Nanobody design against a sigma factor-like helix-turn-helix protein

A tyrosine on one of the target's helices marked the site, with charged side chains just before it in the sequence and leucines just after. The target was a sigma factor-like helix-turn-helix DNA-binding protein from Eubacteriales, possibly a single domain of it, and the binder was a 115-residue nanobody. All structures and effects on binding were computed, and none was measured.

Target sequence: MSQTLEQEVMERLPLWENIESGALLYALKQLDERERYVFLARVLDKRPFDVIGVQLGLSYKGAAAVYYRAIRKLKKSIEGVNGYDI

Starting nanobody: QVQLQESGGGLVQAGGSLRLSCAVSGITVSSAMMYWYRQAPGKQRELVAIISTFGSTIYADSAKGRFTISRDNTKNTVYLQMDNLKPEDTAVYYCNADGDGANYWGQGTQVTVSS

Backbone model:
């Protein structure tokens, strides 16, 4: 479930090599600071959730929850639609 | 009490180079996600580069191959090395940070590239 949603979002995000600065800025603006931090730590640094959790004072599940909340927000931003994501 | 102070901007001819600095106080740069943005007159502010807490970097297409974001943890300072500058790089450049639950901006430094 969570991995399938993640894949859907990553396929629809502009490729890192091809991201226009405006498109990247728009996508990151949809996230709050913690979501943006966790998202970038996961996708750029490939940091495991248990490591992110320790660094932020969150459990493994807490860090994962922040990440997947970020993913849901990014999906909505990419699709430009209200409602029925997933 | 978090402060981000940019410096190193100025006037340079096309093809030239500049190094921008962002001196940070109140937070540790190695514990933050650090960003460079720029805004040209009459245009929207745009992302230029990101450096993560582990030091991983992302660049906007307009910056790739010409700009390098880096940091010096000892000086608590982030840099943007800009090479092969073009007139379209003319903008106010801003340092930005995500850390400790908040987002922080510097005041900006002007870069002007003449042809």
């Amino acid at each position: 479930m969570s991995q399938t949603l993640e894949q859907e979002v990553m396929e629809r995000l502009p490729l890192w090599e091809n991201i226009e600065s405006g498109a990247l800025l728009y996508a990151l603006k949809q996230l709050d600071e913690r979501e943006r931090y966790v998202f970038l730590a996961r996708v750029l640094d490939k940091r495991p959730f248990d490591v992110i959790g320790v660094q932020l004072g969150l459990s493994y599940k807490g860090a994962a929850a922040v990440y997947y909340r970020a993913i849901r927000k990014l999906k909505k931003s990419i699709e430009g639609v209200n409602g029925y994501d997933i | 009490q978090v402060q981000l102070q940019e410096s190193g901007g100025g006037l340079v001819q096309a093809g030239g180079s500049l190094r921008l600095s962002c001196a940070v106080s109140g937070i540790t740069v190695s514990s933050a996600m650090m960003y460079w943005y720029r805004q040209a007159p009459g245009k929207q502010r745009e992302l230029v580069a990101i450096i993560s807490t582990f030091g991983s970097t992302i660049y906007a297409d307009s910056a790739k191959g010409r700009f390098t974001i880096s940091r010096d943890n000892t000086k608590n300072t982030v840099y943007l090395q800009m090479d092969n500058l073009k007139p379209e790089d003319t903008a106010v450049y801003y340092c930005n940070a995500d850390g400790d639950g908040a987002n922080y901006w510097g005041q900006g430094t002007q870069v002007t590239v003449s042809s």

Residues are numbered sequentially along each chain, without an antibody numbering scheme. At the start, the binder's CDR1 residues M33 and Y35 together covered target R36, Y37, L40 and A41. CDR2 lay along target L40, L44 and D45 and reached Y37 and R47, while D98 in CDR3 formed a salt bridge with target R36. In each round a script mutated the incumbent, the leading binder up to that point, and the variant was compared with it.

Round 1. I58→V in CDR2 and G101→Y in CDR3 came out far behind in the prediction. Binder I58 had rested against target L44, and G101 had only grazed target E33. The variant could not be placed reliably, so its contacts were unknown. Valine may have been too short to cover the leucine, or tyrosine too bulky for the loop.

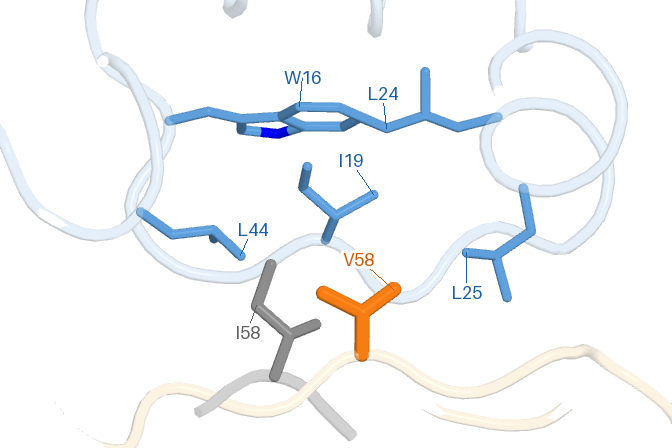
I58→V near target L24, L25 and L44, with the old side chain in gray, the new one in orange and target residues in blue. Here and below, any dashes link polar atoms that lie close in one sampled model; only those that persist from model to model count as bonds in the text.

Round 2. The prediction put M33→V, D98→R and A102→V far behind, with no dependable binding geometry. Binder M33 had spanned target Y37, L40 and A41, and A102 had brushed target E33. Valine lacks methionine's reach, and arginine at 98 put a positive charge where aspartate had paired with target R36. Either could have contributed.

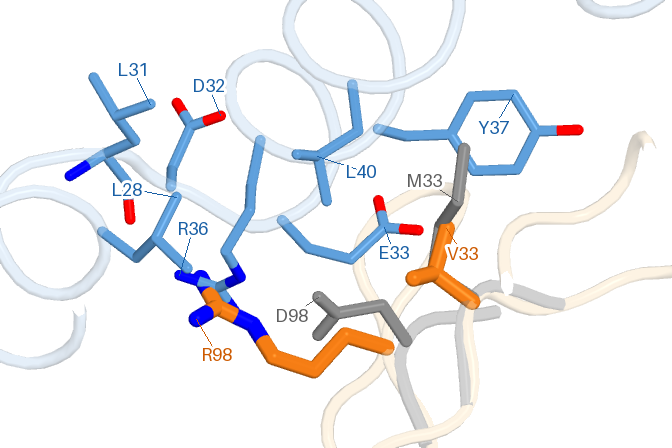
M33→V and D98→R, overlaid on the earlier pose, near target E33, R36, Y37 and L40.

Round 3. With T53→Y, D98→Y and D100→N, the variant fell far behind in the prediction and its placement was uncertain. Binder T53 had touched target Y37 and hydrogen-bonded to R47, while D100 had no lasting partner. The tyrosine at 98 could not keep the salt bridge to target R36, and the one at 53 may have crowded a spot that had held a small residue.

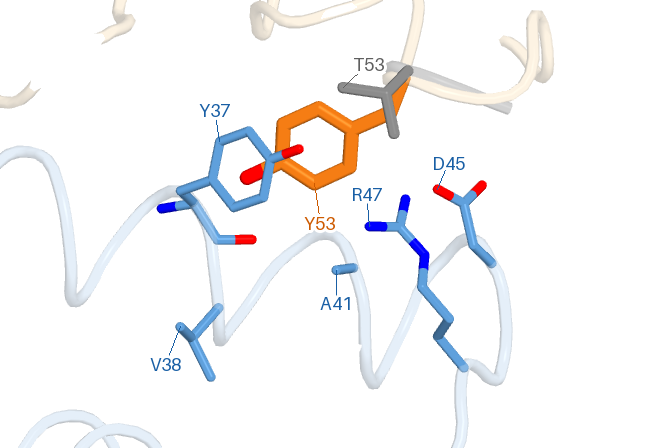
T53→Y, overlaid on the earlier pose, near target Y37, A41, D45 and R47.

Round 4. S31→V in CDR1 and G101→N in CDR3 finished far behind in the prediction. The original residues had only skimmed target Y37 and E33, respectively, yet the variant had no trustworthy pose. Such faint contacts did not explain so large a drop.

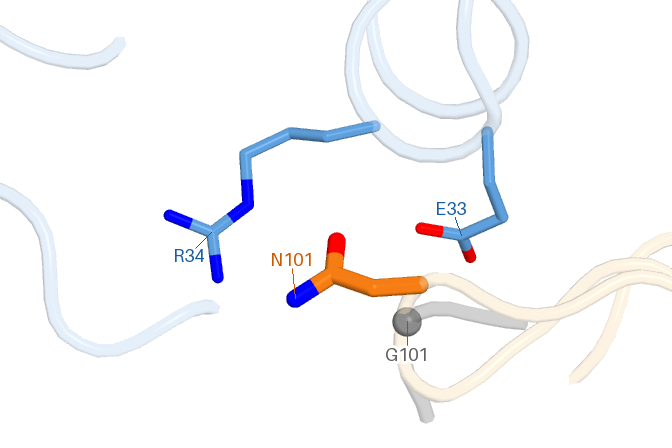
G101→N, overlaid on the earlier pose, near target E33 and R34.

Round 5. Y35→R and F54→Y left the variant far behind in the prediction, without a settled position on the target. Binder Y35 had lain against target R36 and L40, and F54 against target D45. The second mutation added only a hydroxyl, whereas the first exchanged a ring for a positive charge beside a target arginine. Repulsion was plausible, though untested on its own.

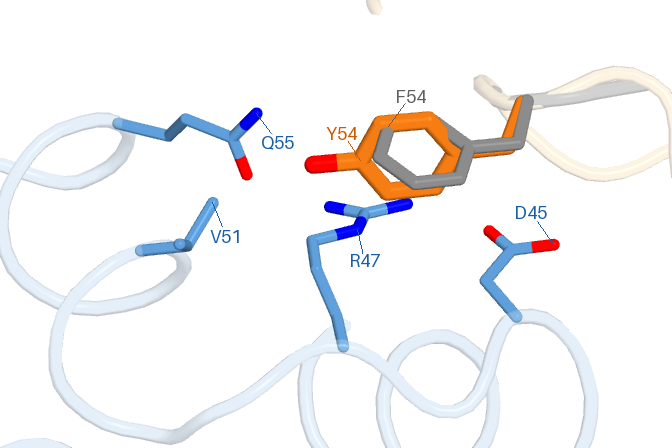
F54→Y, overlaid on the earlier pose, near target D45, R47, V51 and Q55.

Round 6. S31→V, this time with S56→L, came out far behind in the prediction. Binder S31 had sat at the edge of target Y37, and S56 against target L44. Leucine might seem a natural partner for another leucine, but no credible complex emerged. Space at 56 may have been tight, although the valine at 31 could equally have been responsible.

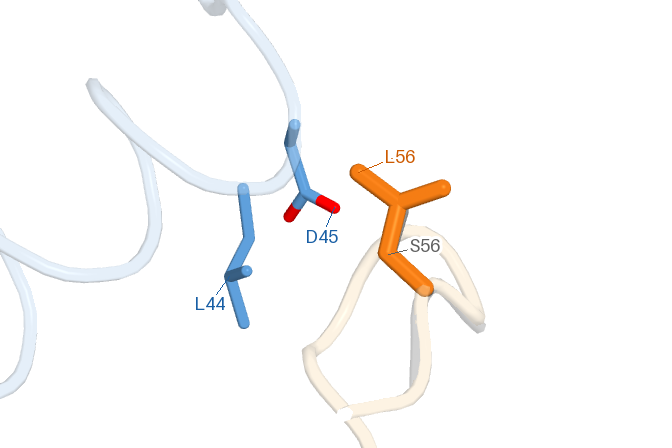
S56→L, overlaid on the earlier pose, near target L44 and D45.

Round 7. G99→R and G101→L, both in CDR3, ended behind in the prediction. Each glycine had lightly touched target E33. The new R99 found no consistent partner, while L101 spread across target E33, R34, Y37 and L56. Binder S56 gained a hydrogen bond to the backbone of target L44, and D100 gained one to target Y37. Binder D98 came against that tyrosine too, but gave up target E33 and the R36 salt bridge. The added contacts apparently did not repay the rearrangement.

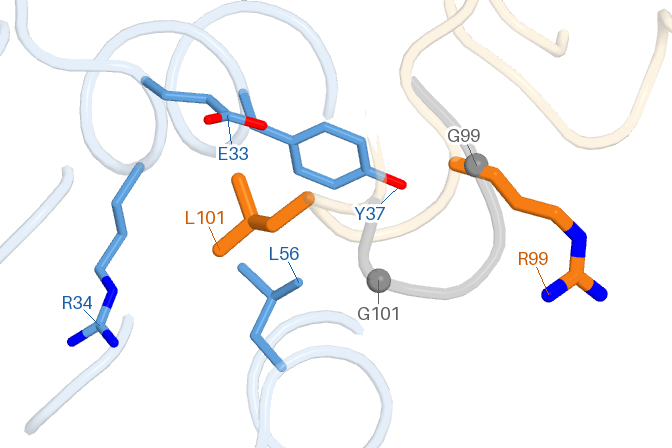
G101→L and G99→R near target E33, R34, Y37 and L56, with the old binder overlaid on the new pose.

Round 8. The pair S31→I and D98→E landed far behind in the prediction. Glutamate preserved the charge that had paired with target R36, but the variant could not be positioned with confidence. Its extra length may have mattered. So may the isoleucine near target Y37, since every variant with a branched hydrophobic residue at 31 had trailed.

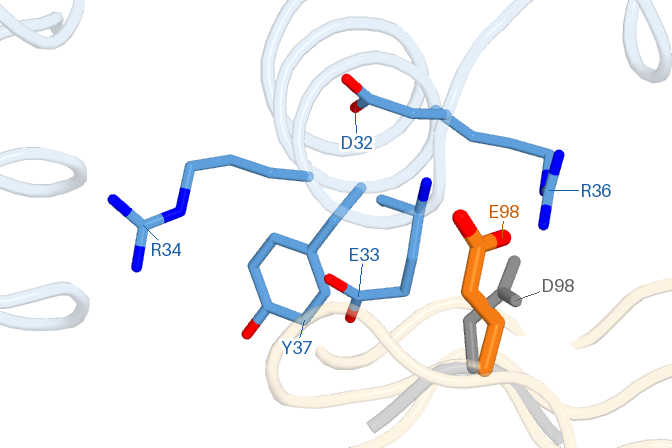
D98→E, overlaid on the earlier pose, near target E33, R36 and Y37.

Round 9. T53→P, I58→L and D100→G came out ahead in the prediction, and all three were carried into a new incumbent. Binder P53 stayed against target Y37 without threonine's hydrogen bond to R47, L58 kept the contact with target L44, and G100 just reached target E33. Binder F54 picked up target A41, V51 and Q55, while M33 let go of A41. Proline may have stiffened CDR2 in a useful shape, and glycine removed an unpaired charge near a target glutamate, but the credit could not be divided.

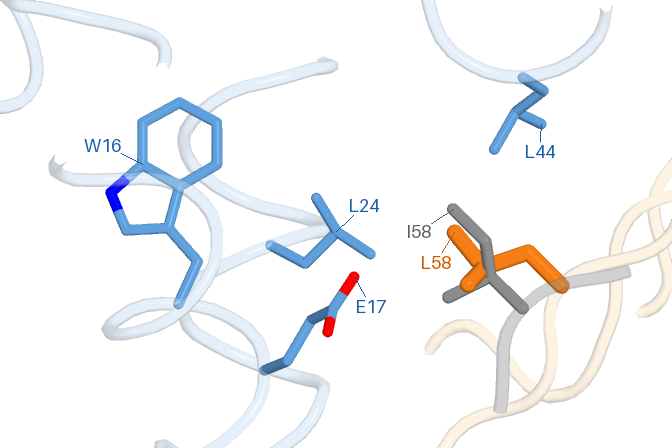
I58→L near target W16, E17, L24 and L44.

Round 10. F54→G and D98→F moved ahead in the prediction, and this variant became the incumbent. Binder F54 had covered target A41, D45, R47, V51 and Q55; glycine instead made a backbone hydrogen bond to D45. Binder F98 traded the R36 salt bridge for a place against target E33, R34 and Y37, where a flat ring could plausibly use both the tyrosine and the carbon stems of the charged residues.

The binder also shifted on the target. Its Y35 settled more onto target R36 and left L40, its own framework Y37 left target L25, and its G99 lost a backbone hydrogen bond to target E33. Tyrosine at 98 had trailed in round 3 among different mutations, so a ring there was no guarantee.

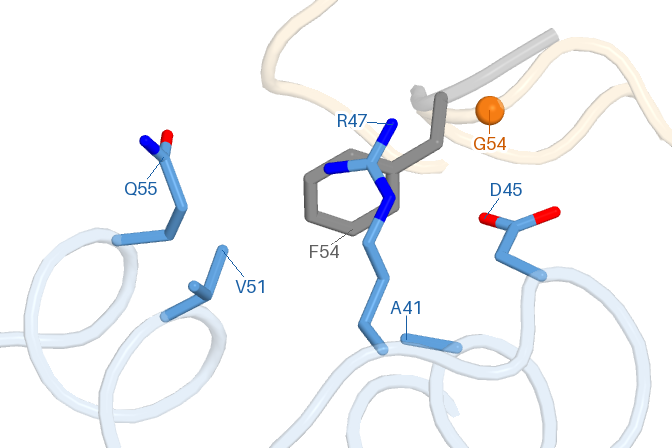
F54→G near target A41, D45, R47, V51 and Q55.

Round 11. A32→W, S56→V and F98→L dropped far behind in the prediction, leaving no reliable complex to inspect. In the incumbent, binder A32 had grazed target Y37, and S56 had touched target L44 while hydrogen-bonding to D45. Valine could not offer that bond, leucine lacked the flat face F98 had presented to target E33, R34 and Y37, and tryptophan added considerable bulk.

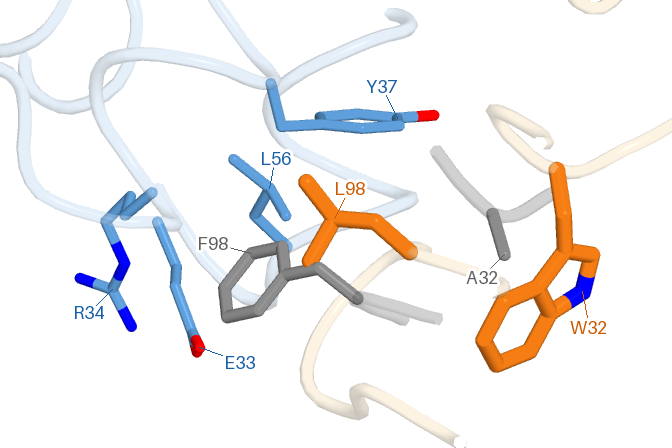
F98→L and A32→W near target E33, R34, Y37 and L56.

Round 12. The prediction placed Y35→Q, L58→H and Y59→N far behind, and the docking was unresolved. Binder Y35 had leaned on target R36, L58 now lay against target L24 and L25, and Y59 had no regular contact. Histidine may have been too polar for the leucine patch, while glutamine removed the ring beside the arginine.

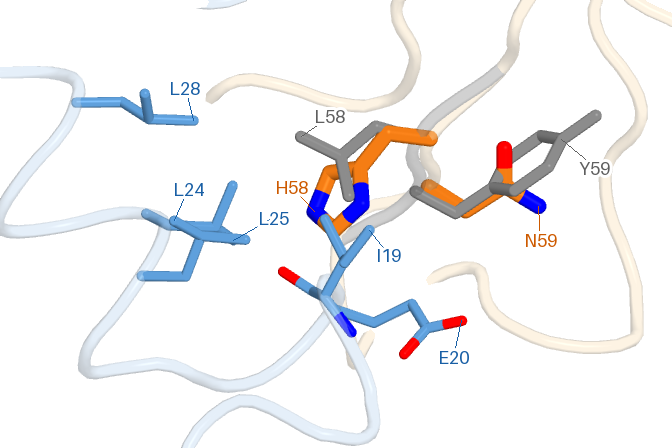
L58→H and Y59→N, overlaid on the earlier pose, near target L24, L25 and L28.

Round 13. S52→R with L58→H came out far behind in the prediction. Binder S52 had hydrogen-bonded to target D45. Arginine could in principle pair with that aspartate, but may have been too long for a gap that serine already bridged. With no firm pose, and histidine again replacing the leucine that met target L24 and L25, the cause stayed open.

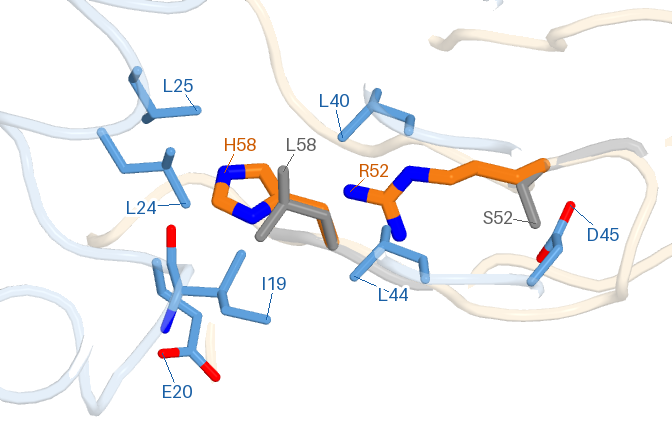
L58→H and S52→R, overlaid on the earlier pose, near target L24, L25, L44 and D45.

Round 14. G55→L and L58→M trailed far behind in the prediction. Locally little changed: binder L55 skimmed target D45 as glycine had, and M58 still met target L24 and L25. Farther off, M33 regained target A41, but P53 lost its contact with target Y37 and S31 lost its backbone hydrogen bond to the same residue. Replacing a loop glycine may have reshaped CDR2 and loosened the hold on the tyrosine.

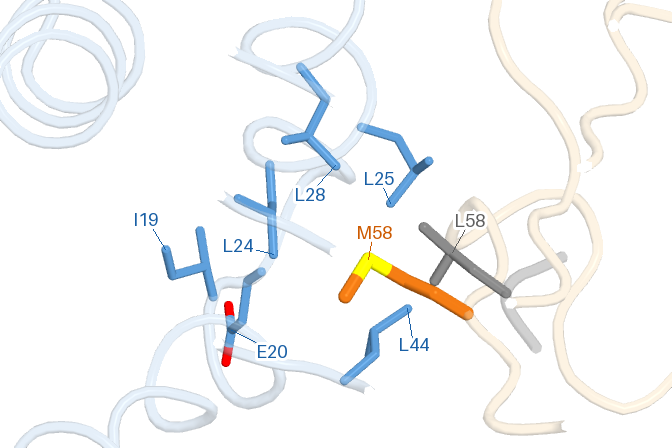
L58→M near target L24, L25, L28 and L44.

Round 15. For L58→Q and F98→H, the predicted result was far behind the incumbent, with no convincing pose. Both mutations made a hydrophobic contact more polar, one at target L24 and L25 and the other at target E33, R34 and Y37. Histidine kept a ring at 98, but a smaller one that may have been costlier to bury.

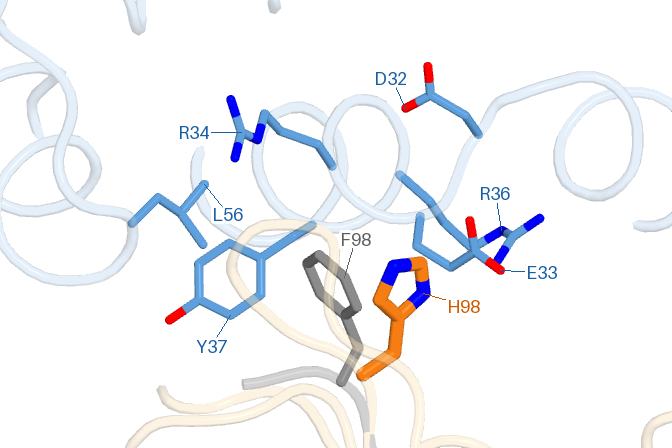
F98→H, overlaid on the earlier pose, near target E33, R34, Y37 and L56.

Round 16. Y35→L and G101→R finished far behind in the prediction. Binder L35 no longer held target R36 or any other steady partner. R101 lay against target L56, where glycine had only brushed R34 and L56, and binder S56 lost its hydrogen bond to target D45. The new contact seemingly could not offset these losses.

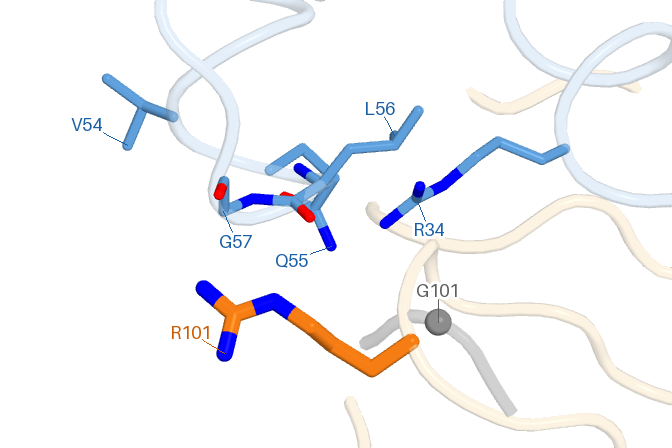
G101→R near target R34, Q55 and L56.

Round 17. G55→R and F98→N came out far behind in the prediction. Binder R55 only grazed target D45, despite their opposite charges. N98 hydrogen-bonded to the backbone of target E33 and still touched Y37, but lost R34. Binder M33 and S52 gained target A41 and L44, respectively, while Y35 left target R36, P53 left target Y37, and S56 lost its bond to target D45. P53 had also come away in round 14, hinting that position 55 needed glycine.

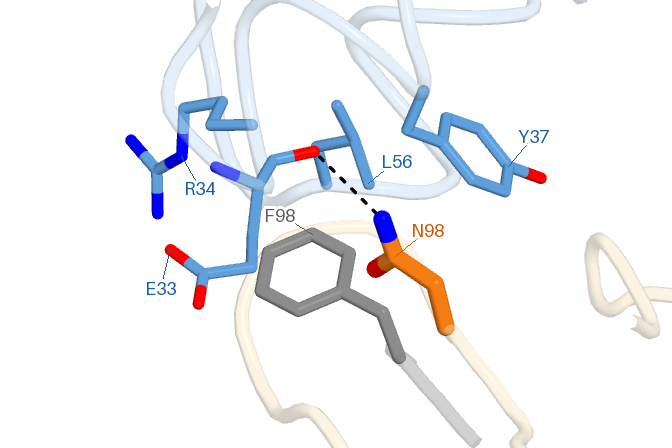
F98→N near target E33, R34, Y37 and L56.

Round 18. A32→I and P53→K fell far behind in the prediction, and no pose could be trusted. Both original residues had bordered target Y37, the alanine faintly and the proline closely. Larger side chains may have crowded the ring, and lysine also gave up proline's constraint on the backbone.

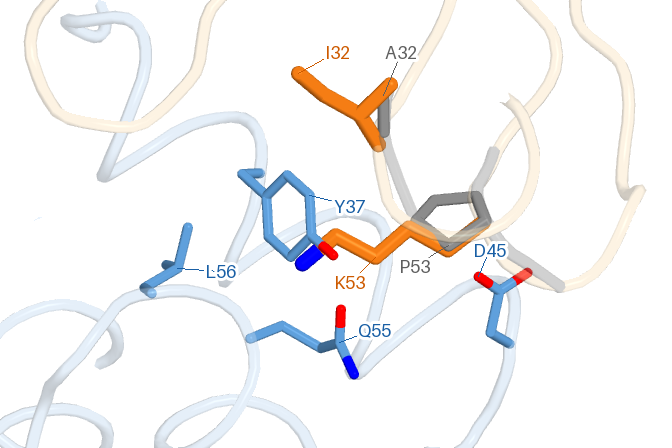
P53→K and A32→I, overlaid on the earlier pose, near target Y37, D45, Q55 and L56.

Round 19. The prediction put S31→D and S52→T ahead, and both were kept. Binder D31 retained the backbone hydrogen bond to target Y37 and rested against target Q55, to which serine had hydrogen-bonded. T52 preserved the hydrogen bond to target D45. Both residues stayed small and polar, but the contacts changed too little to explain the gain.

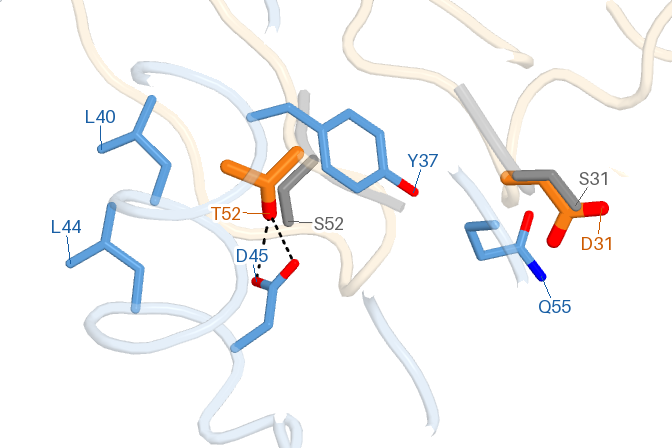
S31→D and S52→T near target Y37, L44, D45 and Q55.

The round 19 variant was the best overall, far ahead of the start in the prediction and with a confidently modelled interface. It carried S31→D, S52→T, T53→P, F54→G, I58→L, D98→F and D100→G.

Final nanobody: QVQLQESGGGLVQAGGSLRLSCAVSGITVSDAMMYWYRQAPGKQRELVAIITPGGSTLYADSAKGRFTISRDNTKNTVYLQMDNLKPEDTAVYYCNAFGGGANYWGQGTQVTVSS

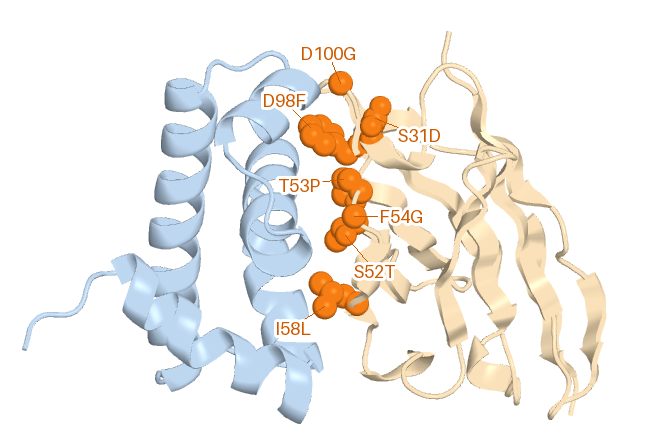
The final complex, with the target in pale blue, the binder in pale orange and side chains that differ from the start as orange spheres.

Since mutations always came in groups, the preferences at single positions remained inferences. The predictions favored surrounding target Y37 with methionine at binder position 33, proline at 53 and phenylalanine at 98, plus a backbone hydrogen bond from a small polar residue at 31. At target D45 they favored short hydroxyl side chains at 52 and 56 and the backbone of glycine at 54. The target's leucines suited hydrophobic partners, with binder I50 on L25 and L40, and binder L58 on L24, L40 and L44. Binder Y35 lay against and hydrogen-bonded to target R36, while N103 bonded to target E33 and framework D61 to target S21 and the G22 backbone.

The predictions weighed against variants that replaced Y35, G55 or G101, enlarged A32, put hydrophobic side chains at 31 or 56, or made 58 polar. Every variant with an added arginine or lysine trailed, even beside the target's acidic residues. What they favored was hydrophobic cover for the target's tyrosine and leucines, with compact hydrogen-bonding groups at its aspartate.